# Recognition of NATD1 by a nanobody

A surface that mixes exposed aromatic rings, flexible basic side chains and a glycine-rich loop poses a problem of balance. A partner must cover the nonpolar parts while compensating the charges and backbone groups that it strips of water. Protein NATD1, from Decapoda, presented such a site to a nanobody (VHH).

The target sequence: MLAAAGGGRRRVAAAACLTARTMAKAAGQQLNVIHDTHNMEFYVKLGEDKAYLQYDILNPKTKAVDLQHTVVPETFRGQGIGKVLAKEAFEYFIGRDQQMKLTCWYLKKYYKDNPLPQYTEKIIQS

The starting nanobody: ELQLVESGGGLVQAGGSLTVSCAASGRISSSYDTGWSRQAPGKERELVAGIYSDGSLDYADTVKGRFTISRDNAKNTLYLQMNSLKPEDTAMYYCAAVDTKDDDAFFDYWGQGTQVTVSG

The predicted pose of the binder on its target:
Amino acid sequence: MLAAAGGGRRRVAAAACLTARTMAKAAGQQLNVIHDTHNMEFYVKLGEDKAYLQYDILNPKTKAVDLQHTVVPETFRGQGIGKVLAKEAFEYFIGRDQQMKLTCWYLKKYYKDNPLPQYTEKIIQS
Amino acid sequence: ELQLVESGGGLVQAGGSLTVSCAASGRISSSYDTGWSRQAPGKERELVAGIYSDGSLDYADTVKGRFTISRDNAKNTLYLQMNSLKPEDTAMYYCAAVDTKDDDAFFDYWGQGTQVTVSG
Repeated sequence: MLAAAGGGRRRVAAAACLTARTMAKAAGQQLNVIHDTHNMEFYVKLGEDKAYLQYDILNPKTKAVDLQHTVVPETFRGQGIGKVLAKEAFEYFIGRDQQMKLTCWYLKKYYKDNPLPQYTEKIIQS
Repeated sequence: ELQLVESGGGLVQAGGSLTVSCAASGRISSSYDTGWSRQAPGKERELVAGIYSDGSLDYADTVKGRFTISRDNAKNTLYLQMNSLKPEDTAMYYCAAVDTKDDDAFFDYWGQGTQVTVSG
């Protein structure tokens, strides 16, 4: 462990670069979902492209998040990659007891198609 | 494949009302989620209202209580009734649709838009 920067506590770049890697499948392919907490996105590399789900902090005190954009490059659409990103993000924030606002139309659709009770408990209803 | 054509835009005074329509070339009720987006000059396109294939509705916070989306399934037509219009509602309004089976797409089908201008 580390000291704070200036005060010996700066695990700055290393701690900020710690990302969870989750193996998931879409269309029979093994996908490595990376959660970049510094840039506030979940992503999957697709060669030189990436598919991503971007969020922002909605309320710093409650740590509620706003899930804003889900993008899958056009040539990779139809393979379930968006569903993998949505599931990973939902499970992450649910597991951390964080509420989620769904600004992204695709994530609203995902929830509507998969109205699990544990999702409903954490999704901010408008 | 699916074609969407908007109409009904125009100039309206602040506080006024206007309805825009979207004629679809085919059935839109059970196979598509549909909606209205708008884009003001220099701003990003914003979804303002949606109606899902099952009939449930969603609205952006900025228009809730003032705008009403509806669908006439017999005419394959989507409507947006806009009341209490503000200058900030000035934008090009686009009808949009996505096939409910397309799990990775944003809206895939867009019209060419109809201009709504609110003077005030």

All structures and binding outcomes here were computer predictions, judged by a model's score for the interface, and none was measured. Residues are numbered sequentially along each chain, not by an antibody scheme. Each mutant was made from the best design up to that point, called the parent, and compared with it.

## 1. Positions 52 and 58

The first mutant carried lysine in place of Tyr52 and tyrosine in place of Asp58, both in CDR2, and was inferior by the score. In the parent, Tyr52 lay against target Trp105 and Lys112, while Asp58 formed a salt bridge with target Lys108. The mutant could not be placed reliably on the target. Adding a cation and removing an anion beside two lysines was plausibly unfavorable, but the two effects could not be separated.

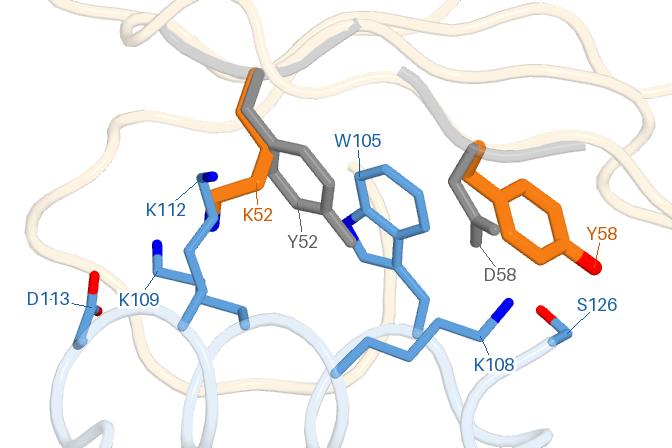
Lysine in place of Tyr52 and tyrosine in place of Asp58, laid onto the parent's pose, with old side chains gray, new ones orange and target residues, including Trp105, Lys108 and Lys112, blue. These views use one predicted model apiece and draw its polar contacts as dashes; some don't hold up in repeat predictions, and the text doesn't count them.

## 2. Position 108

Glutamate in place of Asp108, in CDR3, scored below the parent. The aspartate had only grazed target Arg77, and no dependable pose emerged for the mutant. So slight a contact did not explain the loss.

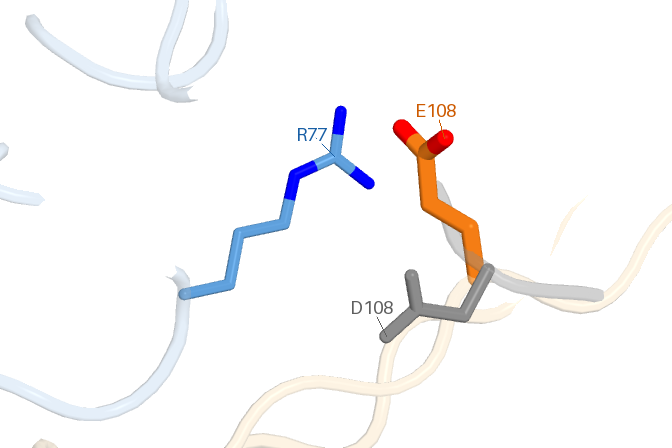
Glutamate in place of Asp108, laid onto the parent's pose beside target Arg77.

## 3. Positions 56 and 104

With lysine in place of Ser56 and tyrosine in place of Asp104, the nanobody was inferior by the score. Ser56, in CDR2, had been hydrogen-bonded to target Lys112. Asp104, in CDR3, had bonded to the target backbone from Gly78 through Gly82. Such a run of backbone amides can cradle a carboxylate and probably suited a bulky phenol poorly. The mutant's pose was uncertain, however, and repulsion between lysines may also have contributed.

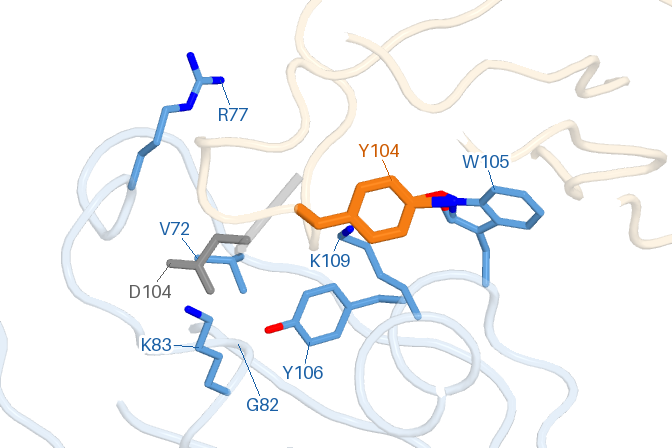
Tyrosine in place of Asp104, with target residues including Val72, Arg77, Gly82 and Lys83.

## 4. Positions 52 and 106

Lysine in place of Tyr52, combined with valine in place of Phe106, gave a mutant of inferior score. Both aromatic rings had rested on the target, Tyr52 on Trp105 and Lys112, and Phe106 of CDR3 on Thr70, Val71 and Tyr106. No convincing complex was predicted, and the loss of either ring could have been responsible.

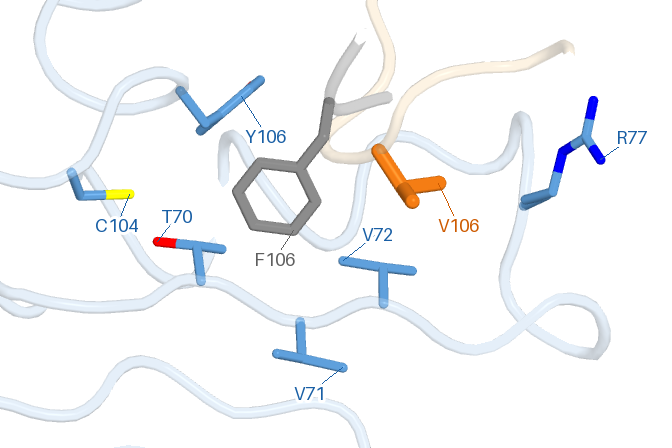
Valine in place of Phe106, with target residues including Thr70, Val71 and Tyr106.

## 5. Position 101

Proline in place of the nanobody's Lys101 proved inferior by the score. This CDR3 lysine had no persistent partner on the target, and the mutant's placement was unresolved, so the contacts offered no explanation.

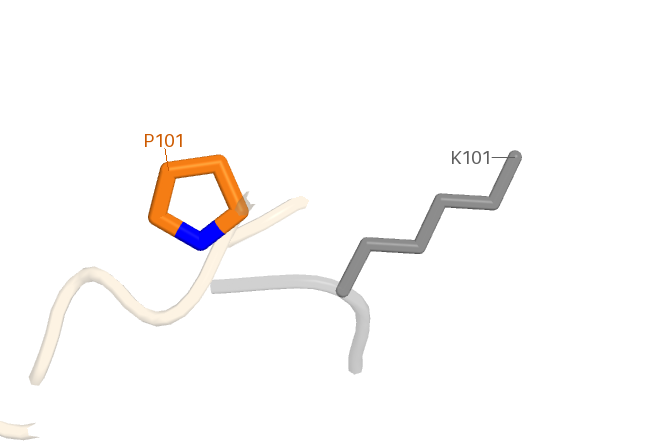
Proline in place of nanobody Lys101, with no target residue near enough to be drawn.

## 6. Position 100

Isoleucine in place of Thr100 left the score essentially unchanged, and the parent was retained. Either side chain merely brushed target Lys109, suggesting that this CDR3 position was too peripheral for its polarity to matter.

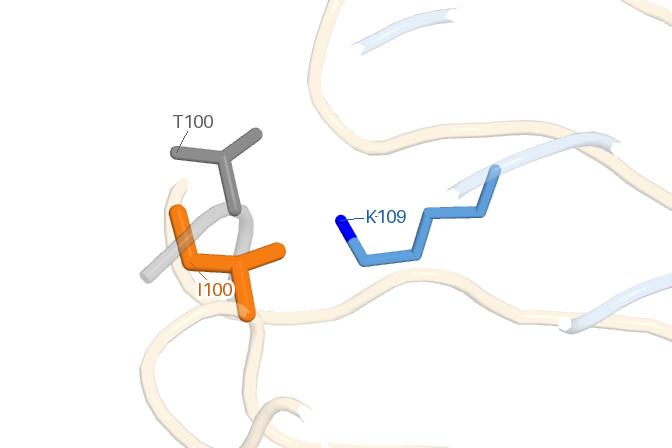
Isoleucine in place of Thr100, beside target Lys109.

## 7. Position 33

The mutant with isoleucine in place of Asp33, in CDR1, was far superior by the score and became the parent. The aspartate had scarcely reached target Trp105 and Lys109, whereas isoleucine packed against both. A branched hydrocarbon probably matched the indole and the lysine's methylene chain without the cost of desolvating a charge.

The nanobody also shifted and gained framework contacts. Its Glu44 met target Leu58, its Leu47 met target Thr103, and the backbone of its Arg45 bonded to target Lys101. Meanwhile, its Asp104 ceased to pack against target Val72 and Arg77.

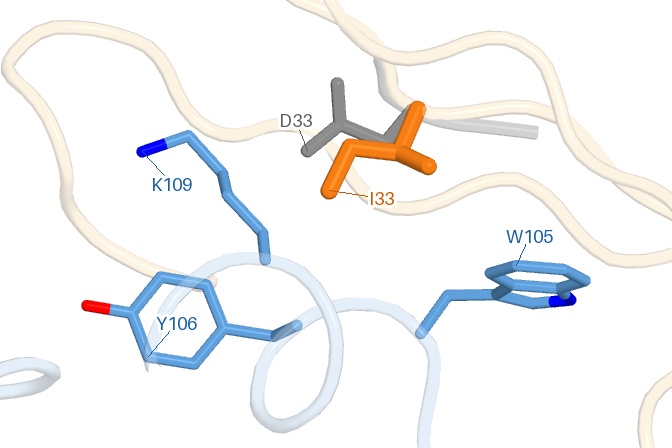
Isoleucine in place of Asp33 near target Trp105, Tyr106 and Lys109, with the earlier nanobody laid onto the new pose.

## 8. Position 106

Tyrosine in place of Phe106 was inferior to the new parent by the score. The phenylalanine had lain against target Val72, with a hydrogen bond joining their backbones. The tyrosine rested on target Arg77 instead, and the pose moved. Nanobody Asp61 gained a salt bridge with target Lys101, but the three recently acquired framework contacts disappeared. The added hydroxyl apparently did not fit the parent's arrangement.

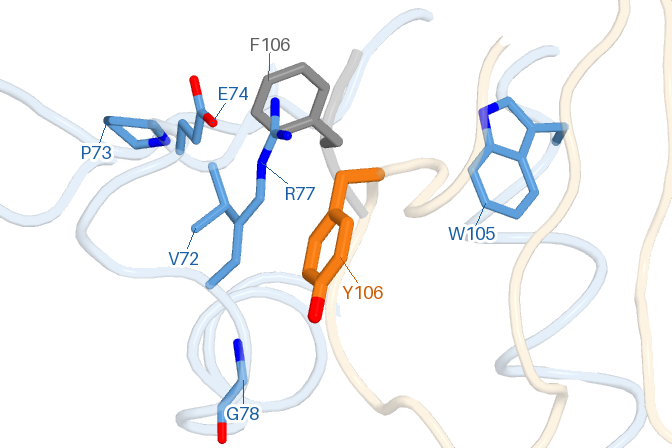
Tyrosine in place of Phe106, with target residues including Val72, Pro73, Glu74 and Arg77.

## 9. Position 50

Aspartate in place of Gly50, in CDR2, produced a far inferior score. The glycine had been just within reach of target Trp105, and the mutant had no credible pose. There may have been little room for a side chain beside the indole, particularly a charged one.

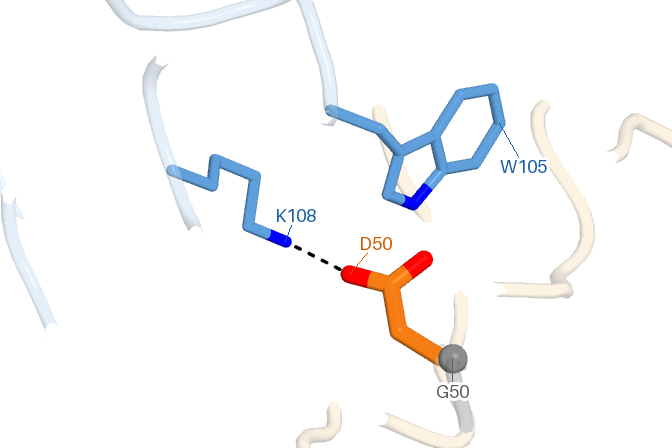
Aspartate in place of Gly50, with target Trp105 and Lys108.

## 10. Position 108

Glutamate in place of Asp108, now in the Ile33 background, was superior by the score and was carried forward. In this pose the aspartate only skimmed target His69, Thr70 and Cys104, while glutamate formed a hydrogen bond to His69. The extra methylene presumably supplied the reach. The same mutation had been unfavorable in mutant 2, whose parent held this position near target Arg77, so its value seemed to depend on the pose.

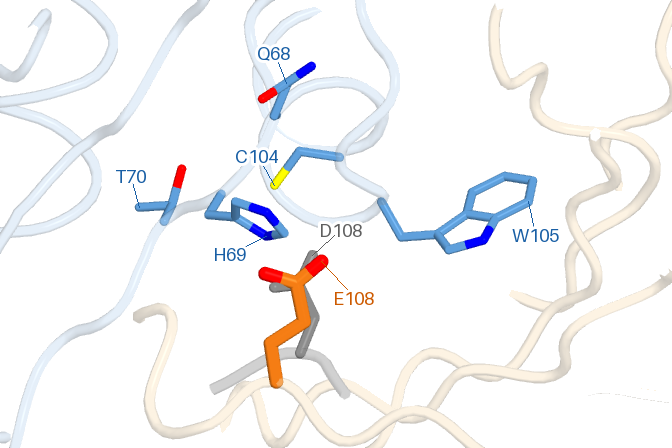
Glutamate in place of Asp108, with target residues including His69, Thr70 and Cys104.

## 11. Positions 101 and 107

Two CDR3 mutations, proline in place of Lys101 and lysine in place of Phe107, together gave a superior score, and both were kept. The nanobody's Lys101 had made a backbone hydrogen bond to target Arg77 but had also held a positive charge near it. Proline packed against that arginine, probably relieving repulsion that had not been evident in the starting pose. At position 107, phenylalanine had lacked a lasting contact and lysine barely reached target Glu74. A salt bridge from nanobody Asp99 to target Arg77 was lost. This mutant alone could not apportion the gain.

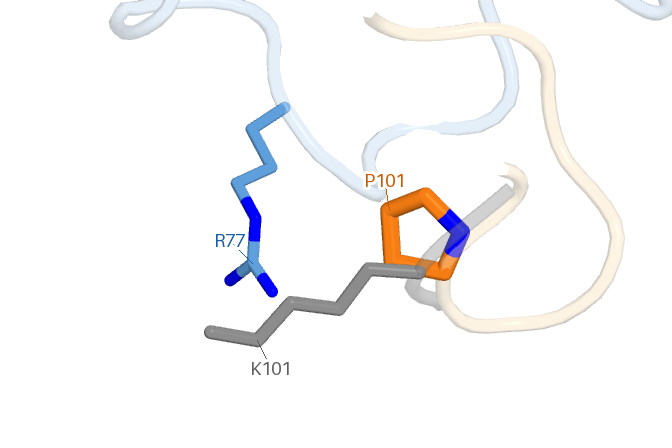
Proline in place of nanobody Lys101, beside target Arg77.

## 12. Positions 33 and 108

Threonine in place of Ile33, together with aspartate in place of Glu108, was inferior by the score. Threonine made only glancing contact with target Trp105 and Lys109. Aspartate kept the hydrogen bond to target His69 but no longer packed against it, although nanobody Trp110 now did. Both shorter side chains covered less of the target, and either could have caused the decline.

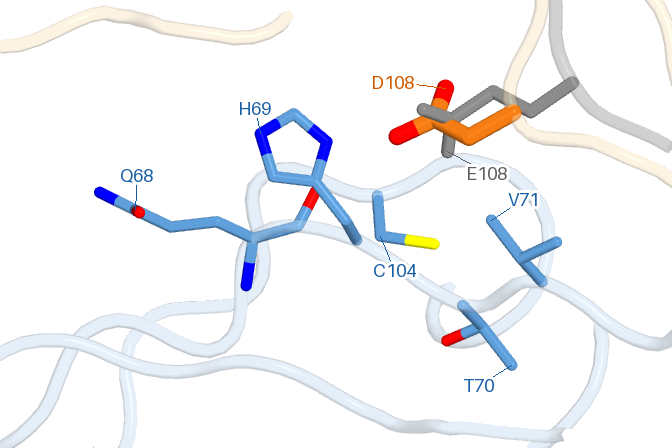
Aspartate in place of Glu108, with target residues including Gln68, His69 and Thr70.

## 13. Position 101

Restoring lysine in place of Pro101 made the nanobody inferior by the score. The lysine found no steady partner where proline had rested on target Arg77, and nanobody Asp104 exchanged a bond to the backbone of target Ile81 for one to Gly78. Because Lys107 remained, this reversal isolated a benefit of proline in this background, perhaps from packing, loop rigidity or the absence of charge.

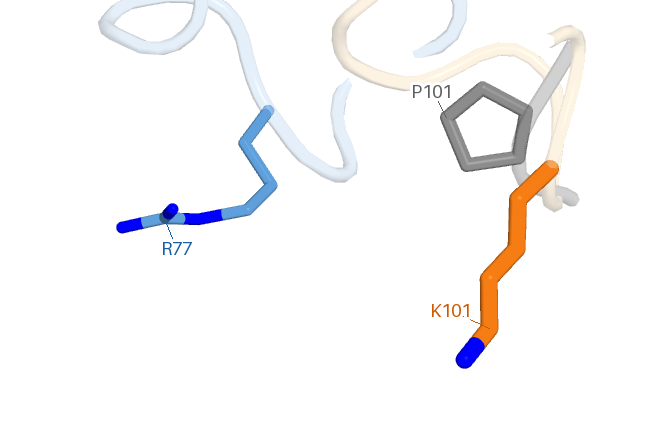
Lysine in place of Pro101, with target Arg77.

## 14. Position 103

With tyrosine in place of Asp103, in CDR3, the score was far inferior. The aspartate had formed a salt bridge with target Lys109. Tyrosine touched much more of the target, lying against Lys83, Tyr106, Lys109, Tyr110 and Asp113 and hydrogen-bonding to Asp113 and, backbone to backbone, Gly82. Yet nanobody Pro101 left target Arg77, and Asp104 lost contacts with target Gly80 and Ile81 while gaining others. The new contacts apparently did not repay the lost ion pair and the rearranged loop.

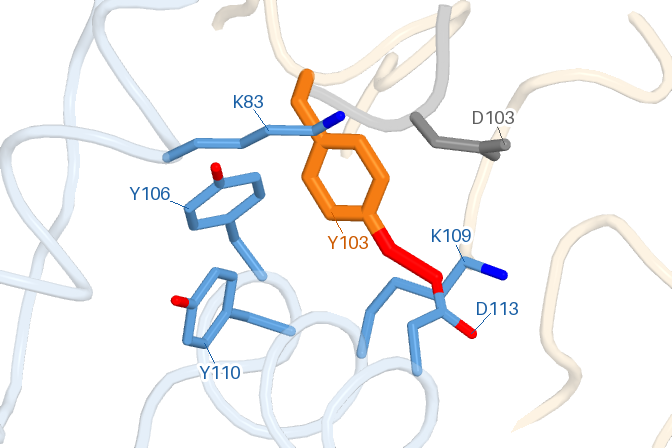
Tyrosine in place of Asp103, with target Lys83, Tyr106, Lys109, Tyr110 and Asp113.

## 15. Positions 33 and 52

Phenylalanine in place of both Ile33 and Tyr52 yielded a mutant far inferior by the score. The two parental residues had shared target Trp105 and Lys109, and Tyr52 had also covered target Lys108 and Lys112. No trustworthy pose was obtained, leaving both added bulk at position 33 and the missing hydroxyl at position 52 as possible causes.

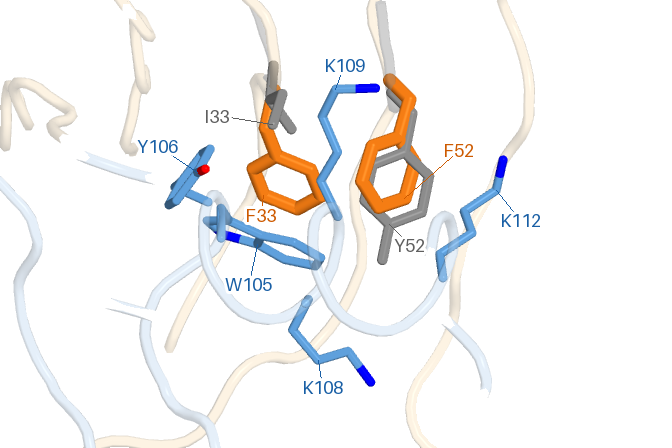
Phenylalanine in place of Ile33 and Tyr52, laid onto the parent's pose near target residues including Trp105, Lys109 and Lys112.

## 16. Positions 98 and 103

A CDR3 mutant bearing aspartate in place of Val98 and methionine in place of Asp103 scored below the parent. Valine had lightly touched target Trp105 and Tyr106, and its replacement made no consistent contact. Methionine lay against target Tyr106, Lys109 and Tyr110 but could not preserve the salt bridge. The bridge from nanobody Asp54 to target Lys112 was lost too. The result fitted a preference for an acid at position 103, although the change at 98 may have shared the blame.

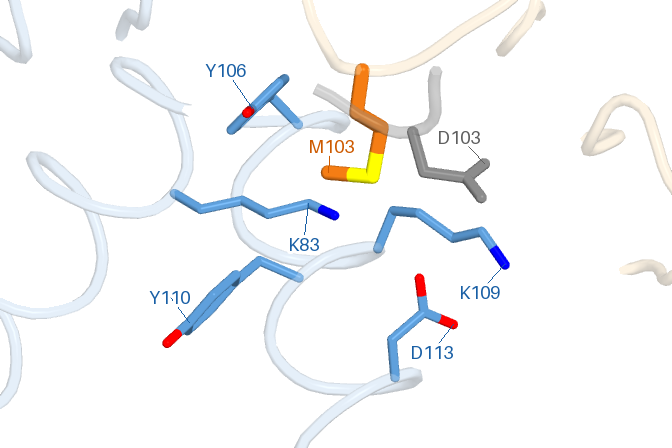
Methionine in place of Asp103, with target residues including Tyr106, Lys109 and Tyr110.

## 17. Position 33

On its own, phenylalanine in place of Ile33 was far inferior by the score. The ring packed against target Trp105 but not Lys109, and the nanobody moved. Its Tyr32 took up both residues, while the framework lost contacts with target Leu58, Lys101 and Thr103. This mutation thus sufficed for a large loss without any change at position 52. Position 33 appeared to require a particular size and shape as well as a nonpolar surface.

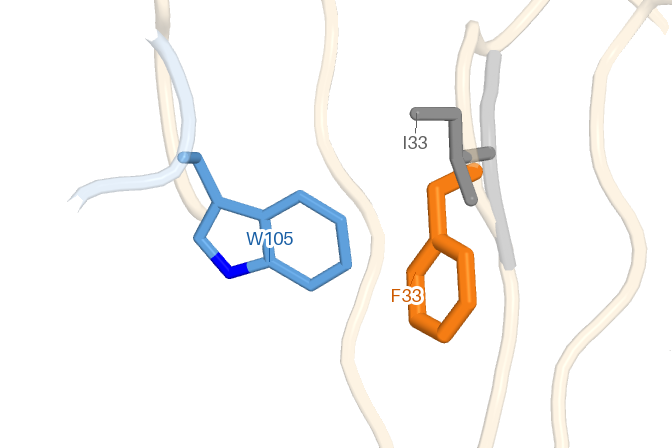
Phenylalanine in place of Ile33 beside target Trp105, with the parent laid onto the new pose.

## 18. Position 98

Methionine in place of Val98 scored about level with the parent and was not adopted. The longer chain settled against target Cys104, Trp105 and Tyr106, whereas valine had only grazed the two rings. The contacts did not explain the lack of gain, though ordering a flexible side chain may have offset the added packing.

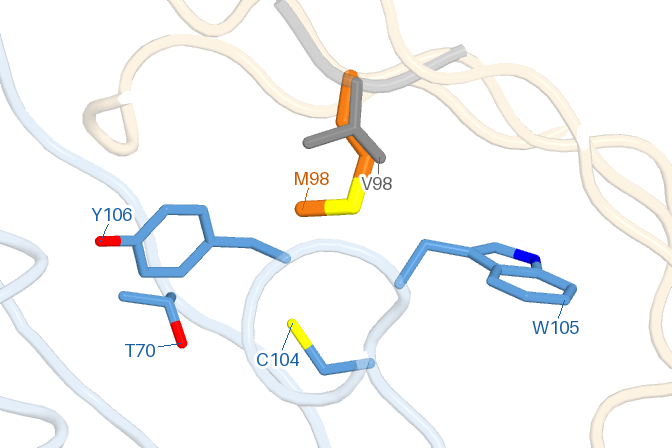
Methionine in place of Val98, with target Thr70, Cys104, Trp105 and Tyr106.

## What the predictions favored

The best design was mutant 11, far superior to the starting nanobody by the score and with a confidently predicted interface. It carried isoleucine in place of Asp33, proline in place of Lys101, lysine in place of Phe107 and glutamate in place of Asp108.

Its sequence: ELQLVESGGGLVQAGGSLTVSCAASGRISSSYITGWSRQAPGKERELVAGIYSDGSLDYADTVKGRFTISRDNAKNTLYLQMNSLKPEDTAMYYCAAVDTPDDDAFKEYWGQGTQVTVSG

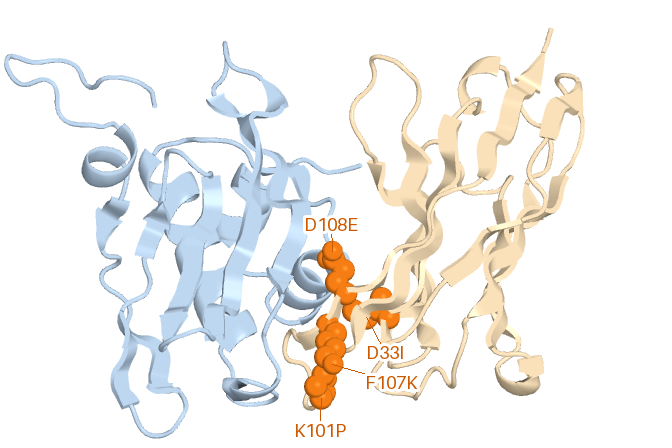
The final complex, with the target pale blue, the nanobody pale orange and the side chains that differ from the start as orange spheres.

The predictions favored a close-fitting cover for target Trp105, supplied chiefly by nanobody Ile33, Leu47 and Tyr52. Around it, acids paired with the helical lysines: nanobody Asp54, Asp58 and Asp103 with target Lys112, Lys108 and Lys109, respectively. Along CDR3, the preferred arrangement had Asp104 against the target backbone from Gly80 to Lys83, Phe106 along target Val72, Pro101 on target Arg77 and Glu108 reaching target His69. The last two were favored only after Ile33 had changed the pose, and no separate benefit of Lys107 was established.

The predictions argued against aspartate or phenylalanine at position 33, a charged side chain in place of Gly50, a hydroxyl on Phe106, and the exchange of Asp103 for a larger neutral residue. Extra contact alone did not improve predicted binding. What the site appeared to reward was a medium-sized aliphatic side chain against its tryptophan, with carboxylates placed where lysines, a histidine or backbone amides could receive them.